Interviewer: The target is a Deinococcus N-acetyltransferase: MSDITIRNQTELKHYEAVLNGEVVAFAEYRPLEGAVMFAHTEVNESIEGKGIGSALIRQALDETRAAGKWVIPMCPFVVGFIQRHPEYVEAVNPQHRRIFGI

The starting nanobody, numbered sequentially along its chain, is: QVQLQESGGGLVQPGGSLRLSCAASGSIFGTIFDGWYRQAPGKQRELVAAILMYGRLLYADSVKGRFTISRDNAKNTVYLQMNSLKPEDTAVYYCTAVYEYSPRFYWGQGTQVTVSS

Folding the sequences together gives this model.
Amino acid sequence: MSDITIRNQTELKHYEAVLNGEVVAFAEYRPLEGAVMFAHTEVNESIEGKGIGSALIRQALDETRAAGKWVIPMCPFVVGFIQRHPEYVEAVNPQHRRIFGI
Amino acid sequence: QVQLQESGGGLVQPGGSLRLSCAASGSIFGTIFDGWYRQAPGKQRELVAAILMYGRLLYADSVKGRFTISRDNAKNTVYLQMNSLKPEDTAVYYCTAVYEYSPRFYWGQGTQVTVSS
């Protein structure tokens, strides 16, 4: 059973993906007034190519949008996700899109 | 409370250089973002250069190779070195920063840069 759990560790300011009891990916963030700044993403090399990093970012961005907050994609992994999933461009403030290439 | 103050703007000929400074005062620990925005008349404000957490630098395509952002931590000052200036760089330049434990964008008042013959 491939049980991936994605959870928001608010005290640590990161989302994490847990597989078989181990954190295999995380996305660090900083909450701001009206926005969440995603600063750094790490995905364990052993699980690269399995879509876990994308699932992690999708949930993080979906929850940020549901909270009515802008996404600030400081992390290249998040920028790459948005480039592959253009429906997420609207989550980013138009004033920021050019510098991030989205 | 943090206050940001820009300086170094002015009038310069095309091809010239300016260095903008953004001095921070107050007691905030942990810089998570430093940035320079600009706004030309009738246009949206745009982010043109940034220093991110962990030191990554970003530049808008229109300024890459001509502008350099840097930070002097001892002086709590961020610089924007602007070389090979073009008339299209004419704008009010604003610095901005975000700090740990004070999770908002702080803004300076702006400094005018005018590039014309």

Designer: All structures and binding outcomes here come from computed predictions, not measurements.

Interviewer: The first round is R104K, in CDR3, where the arginine grazes target L32 and E33. Is my colleague right to expect weaker binding?

Designer: No, predicted binding is comparable. Lysine keeps the charge and the glancing contacts, and binder L47 gains a backbone hydrogen bond to target Q95. The starting design remains our template.

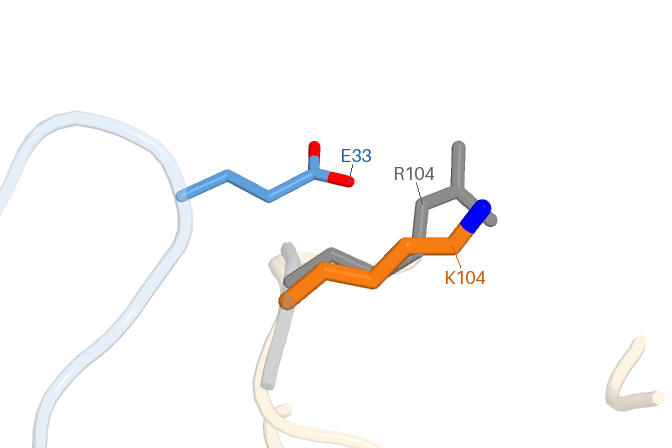
R104K beside target E33, with the old side chain gray, the new one orange and target residues blue. In every panel, a dashed line is a polar contact in that particular model; the text follows the consensus of the predictions, so the two can differ.

Interviewer: Next is L58F, in CDR2. The leucine rests against target I99 and F100. Up, down or flat?

Designer: Sharply down, the prediction says, with no reliable docking. The larger ring may not fit with its current neighbors.

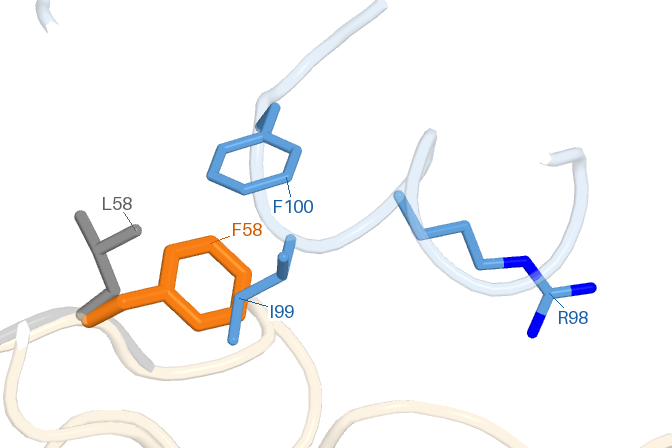
L58F overlaid on the template's pose, near target R98, I99 and F100.

Interviewer: R56 hydrogen-bonds to the target's M74 backbone and touches P76. P103 meets target L32 and bonds to E33's backbone. What do R56Y and P103D do together?

Designer: Predicted binding becomes much weaker, and the placement uncertain. Aspartate might be unwelcome near acidic E33, but either replacement could be responsible.

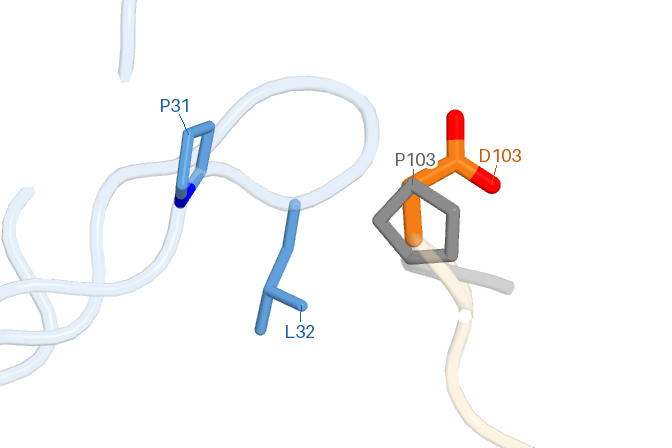
P103D near target P31 and L32.

Interviewer: M53, in CDR2, lies against target R30 and A39. My colleague expects M53D to bind more poorly. Do you?

Designer: Yes, the prediction is weaker, with no dependable pose. Aspartate could pair with R30, but on this template that apparently does not make up for the methionine's packing.

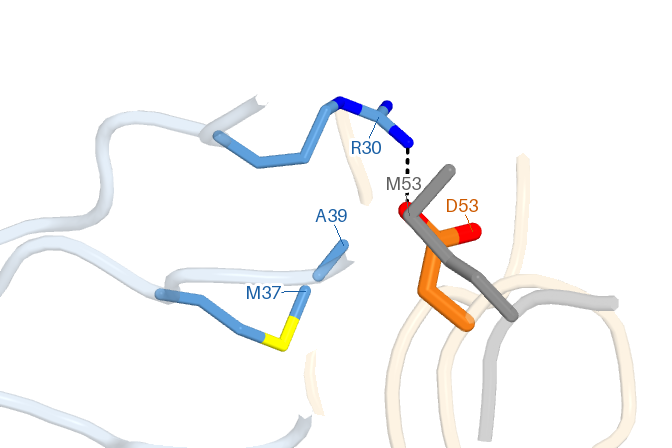
M53D near target R30, M37 and A39.

Interviewer: Now R56K with V98W, replacing the arginine at target M74 and P76 and a CDR3 valine touching target L32. Which direction?

Designer: Far down in the prediction, without a credible complex. Tryptophan may crowd L32, or lysine may miss the backbone bond; the pairing hides which.

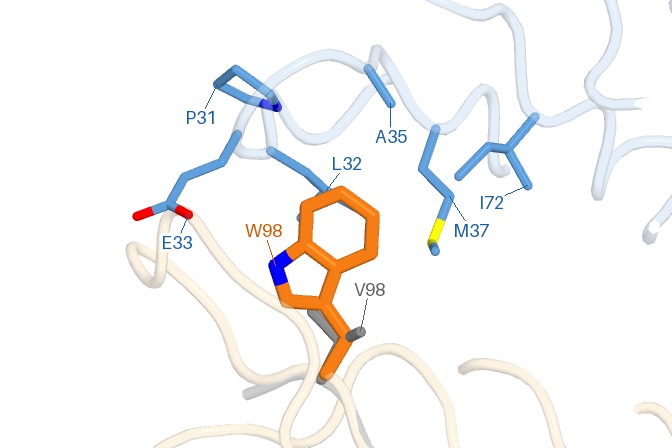
V98W overlaid on the template's pose, near target L32, M37 and I72.

Interviewer: What follows from L58I with F105Y? The leucine contacts target I99 and F100, and the phenylalanine target L32 and I72.

Designer: Much weaker predicted binding, with no settled pose. Both sites are greasy, so altered branching or an added hydroxyl could disturb the fit.

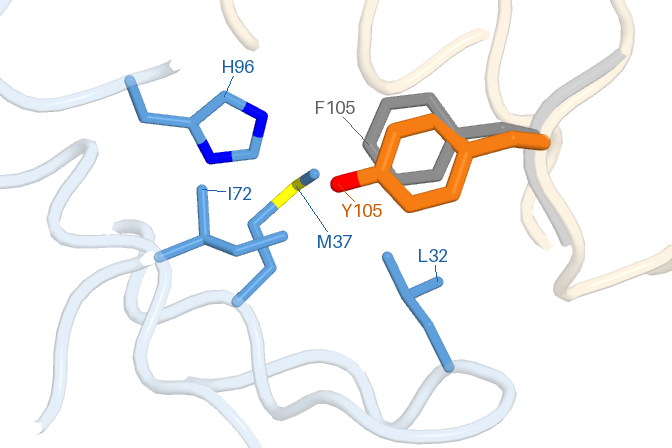
F105Y overlaid on the template's pose, near target L32, I72 and H96.

Interviewer: I32E changes a CDR1 residue lying against target R30, while R56M removes the arginine bonded to target M74. Poorer binding, as my colleague suspects?

Designer: Yes, far poorer by prediction, and the docking is unreliable. Methionine cannot reproduce that side-chain hydrogen bond, though I cannot divide the blame.

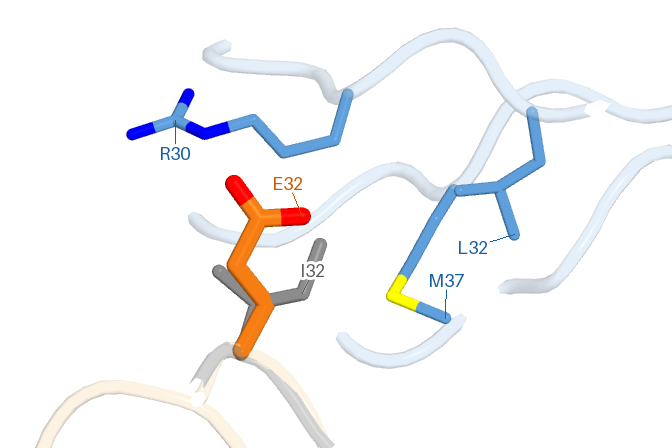
I32E overlaid on the template's pose, near target R30, L32 and M37.

Interviewer: Take R56Y alone, again at target M74 and P76. Up, down or flat?

Designer: Predicted down, with no trustworthy pose. This template may rely on the arginine's bond to M74. The drop is smaller than with P103D included, suggesting that aspartate carries its own cost.

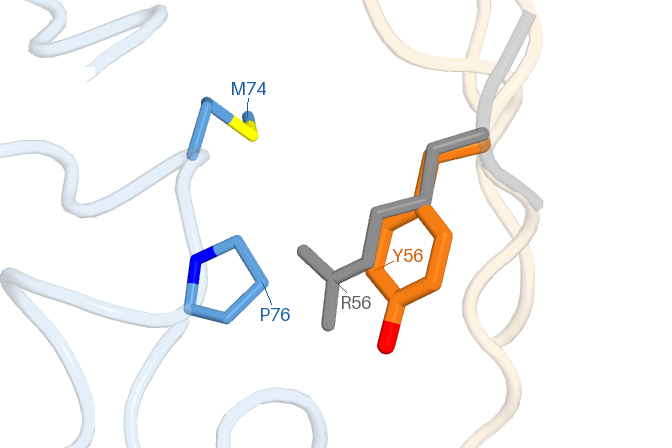
R56Y near target M74 and P76.

Interviewer: And what does I32E do alone, replacing the isoleucine against target R30?

Designer: Predicted binding weakens, though less than with R56M, and the placement is doubtful. Despite the opposite charges, nonpolar contact with the arginine's stem may matter more here.

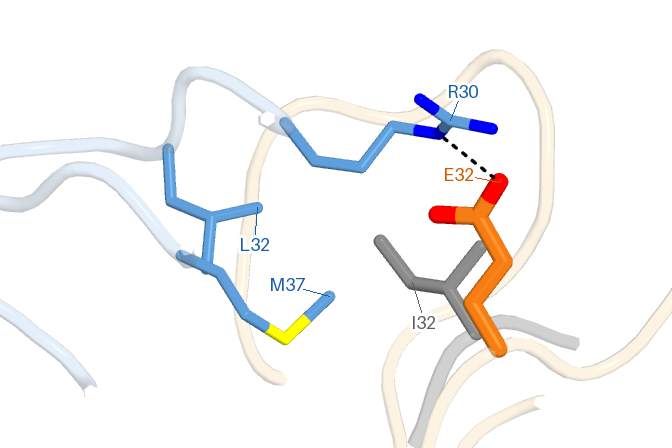
I32E near target R30, L32 and M37.

Interviewer: Now L52N with L58F. In CDR2, L52 touches target M74, and L58 target I99 and F100. Does my colleague's forecast of poorer binding hold?

Designer: No, predicted binding is far stronger, and this becomes the template. N52 still touches M74 and now hydrogen-bonds to its backbone, while R56 gives up its own bond there. F58 spans M74, I99 and F100. Binder Q44 and L47 engage target Q95, and binder I32 reaches target M37, though binder E100 loses its salt bridge to target K13.

Since L58F alone fares badly, asparagine may anchor the loop so the ring fits. L52N is untested alone, so the credit goes to the pair.

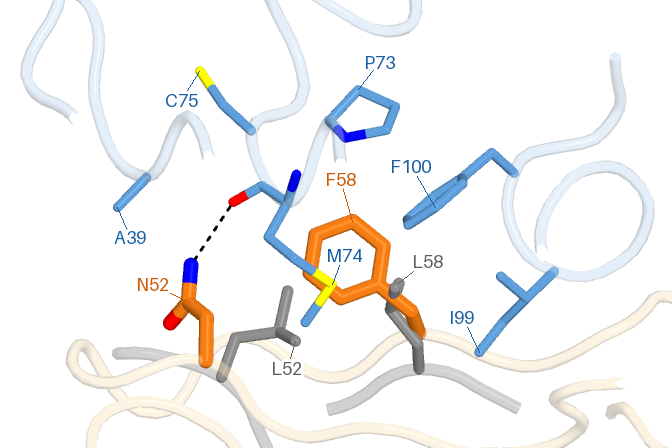
L52N and L58F near target M74, I99 and F100.

Interviewer: F33, in CDR1, sits against target M37 and M74. Which way does F33Y move binding?

Designer: Steeply down, as modelled, with no convincing pose. A hydroxyl beside two methionines probably lacks room or a bonding partner.

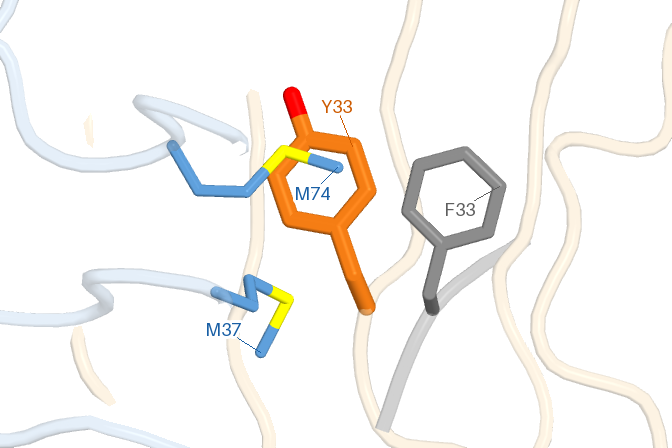
F33Y near target M37 and M74.

Interviewer: Y54, in CDR2, hydrogen-bonds to target E28 and lies against E28, A39 and H40. What is the consequence of Y54T?

Designer: Predicted binding becomes much weaker. Threonine only brushes E28, and binder E46 loses its salt bridge to target R98. Keeping a hydroxyl seems insufficient without the ring's reach and surface.

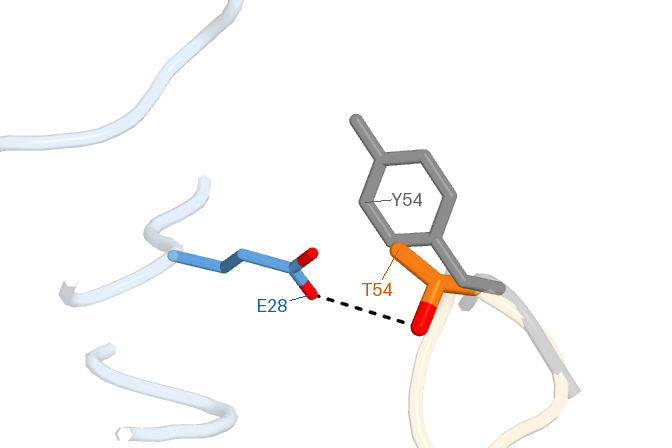
Y54T near target E28, with the old binder overlaid on the new pose.

Interviewer: M53D returns on this template, where the methionine still contacts target R30 and A39. Is my colleague right to expect a loss?

Designer: No, it is predicted to bind more strongly, and we carry it forward. D53 forms a salt bridge with R30. Perhaps N52 and F58 now hold the loop where the charges can pair, which would explain the reversal.

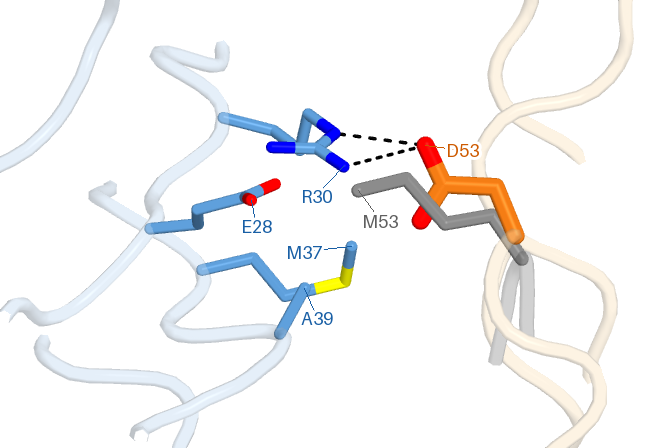
M53D near target E28, R30, M37 and A39.

Interviewer: R56Y also returns, with the arginine now touching only target P76. Up, down or flat?

Designer: Flat, by prediction, so R56 stays. Tyrosine contacts target A39, H40 and P76 and hydrogen-bonds to H40, without a clear benefit. With N52 bonding to M74, the arginine is probably easier to spare.

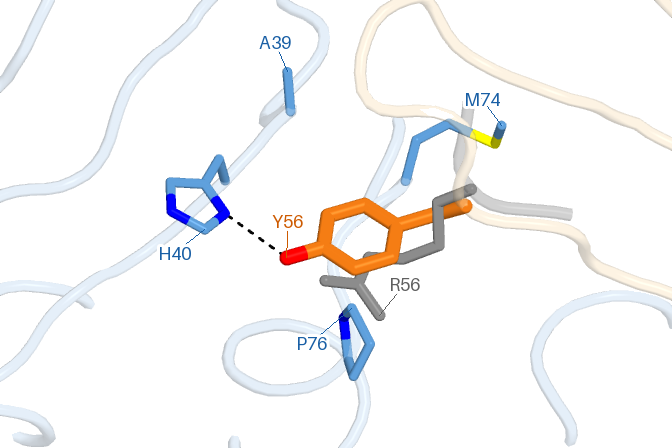
R56Y near target A39, H40, M74 and P76.

Interviewer: What about G30R with P103T? The CDR1 glycine has no lasting contact; the proline touches target L32 and bonds to E33's backbone.

Designer: Predicted binding is essentially unchanged, and neither is kept. Threonine preserves both contacts and adds target P31, while the new arginine approaches the target's like-charged R30. The effects could cancel, or both be small.

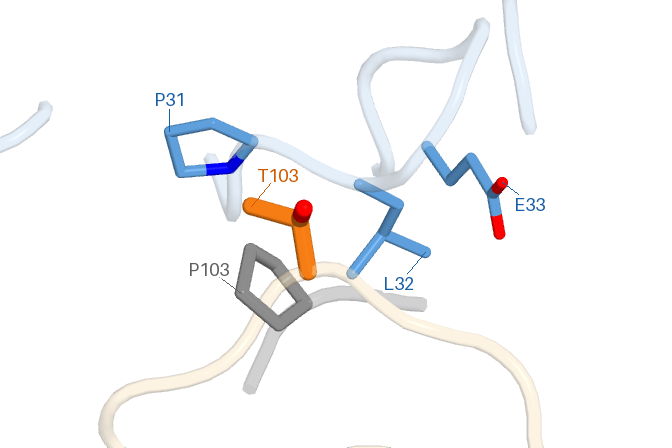
P103T near target P31, L32 and E33.

Interviewer: G55D replaces a CDR2 glycine with no stable target contact. My colleague expects poorer binding. Your view?

Designer: Predicted binding is comparable, and the template stands. The aspartate finds no steady partner either, which probably explains it.

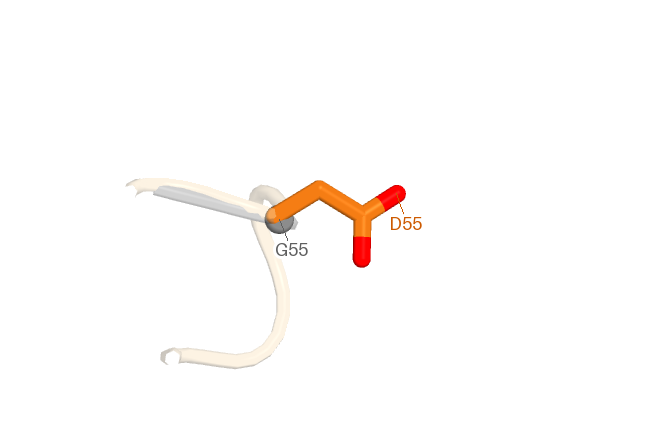
G55D, with no target residue close enough to draw.

Interviewer: Next, N52G with F58K. N52 now bonds to the backbones of target A39 and M74, and F58 covers M74, I99 and F100. Which direction?

Designer: Far down in the prediction. Neither new residue holds a contact and the binder shifts, with A50 leaving target M74 and Y54 losing its packing on target E28. Glycine has no amide side chain and lysine suits a greasy patch poorly, so both may contribute.

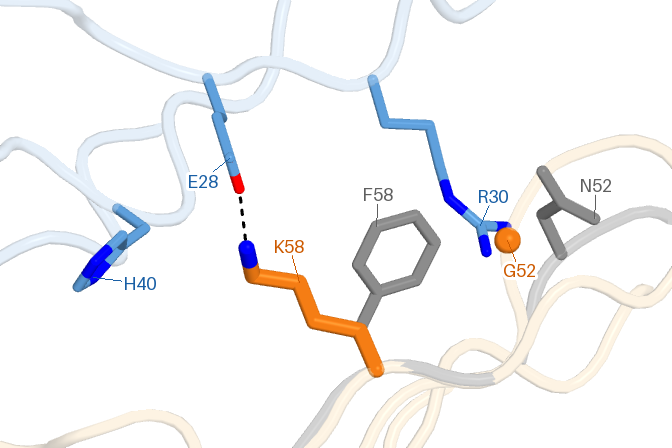
N52G and F58K near target E28, R30 and H40, with the old binder overlaid on the new pose.

Interviewer: What do N52A and F58I do, replacing that same backbone-bonding amide and that ring?

Designer: Predicted binding weakens, though less severely. A52 touches target M74 without hydrogen bonds, and I58 keeps I99 and F100 but misses M74. Binder R56 regains its M74 bond and the framework adds contacts at target P94 and Q95, but binder A50, Y54 and V98 lose packing. Smaller nonpolar residues seem to preserve only part of the fit.

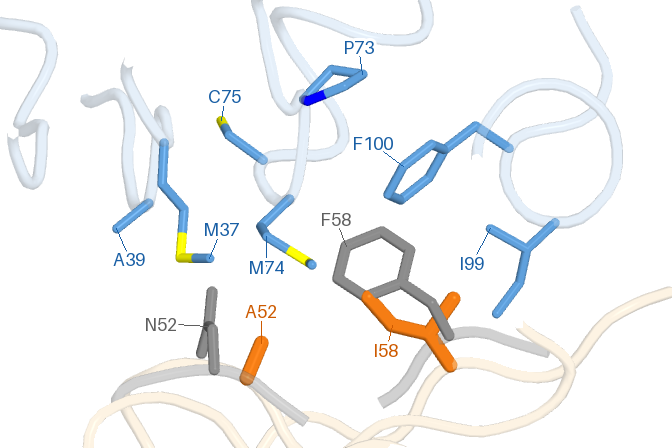
N52A and F58I near target A39, M74, I99 and F100.

Interviewer: Which design comes out best overall?

Designer: The one carrying L52N, M53D and L58F, with a confidently modelled interface and far stronger predicted binding than the start: QVQLQESGGGLVQPGGSLRLSCAASGSIFGTIFDGWYRQAPGKQRELVAAINDYGRLFYADSVKGRFTISRDNAKNTVYLQMNSLKPEDTAVYYCTAVYEYSPRFYWGQGTQVTVSS

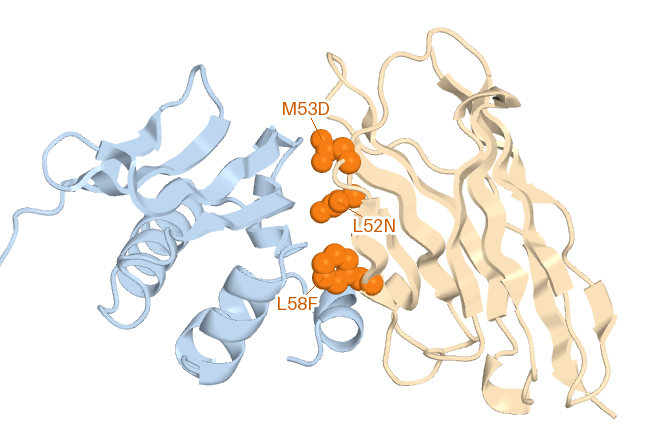
The final complex, target pale blue and binder pale orange, with side chains that differ from the start as orange spheres.

Interviewer: So what does this target want from a binder?

Designer: The predictions favor a CDR2 built around target M74: asparagine at 52 to bond with the backbone, paired with phenylalanine at 58 to cover M74, I99 and F100. With those in place, they favor aspartate at 53 facing target R30. They also favor tyrosine at 54 reaching target E28, and nonpolar side chains at 32 and 33.

In the final model, binder V98, P103 and F105 gather around target L32, while framework Y37, E46 and L47 meet the target's Q95 to I99 stretch. Positions 55 and 104, and 56 once the loop is remodelled, look more tolerant.

The predictions argue against a hydroxyl on F33, a short residue at 54, glutamate at 32, and giving up the amide and ring at 52 and 58 together. They also warn against judging a replacement in isolation, since L58F and M53D both lose on the starting design yet belong to the best one.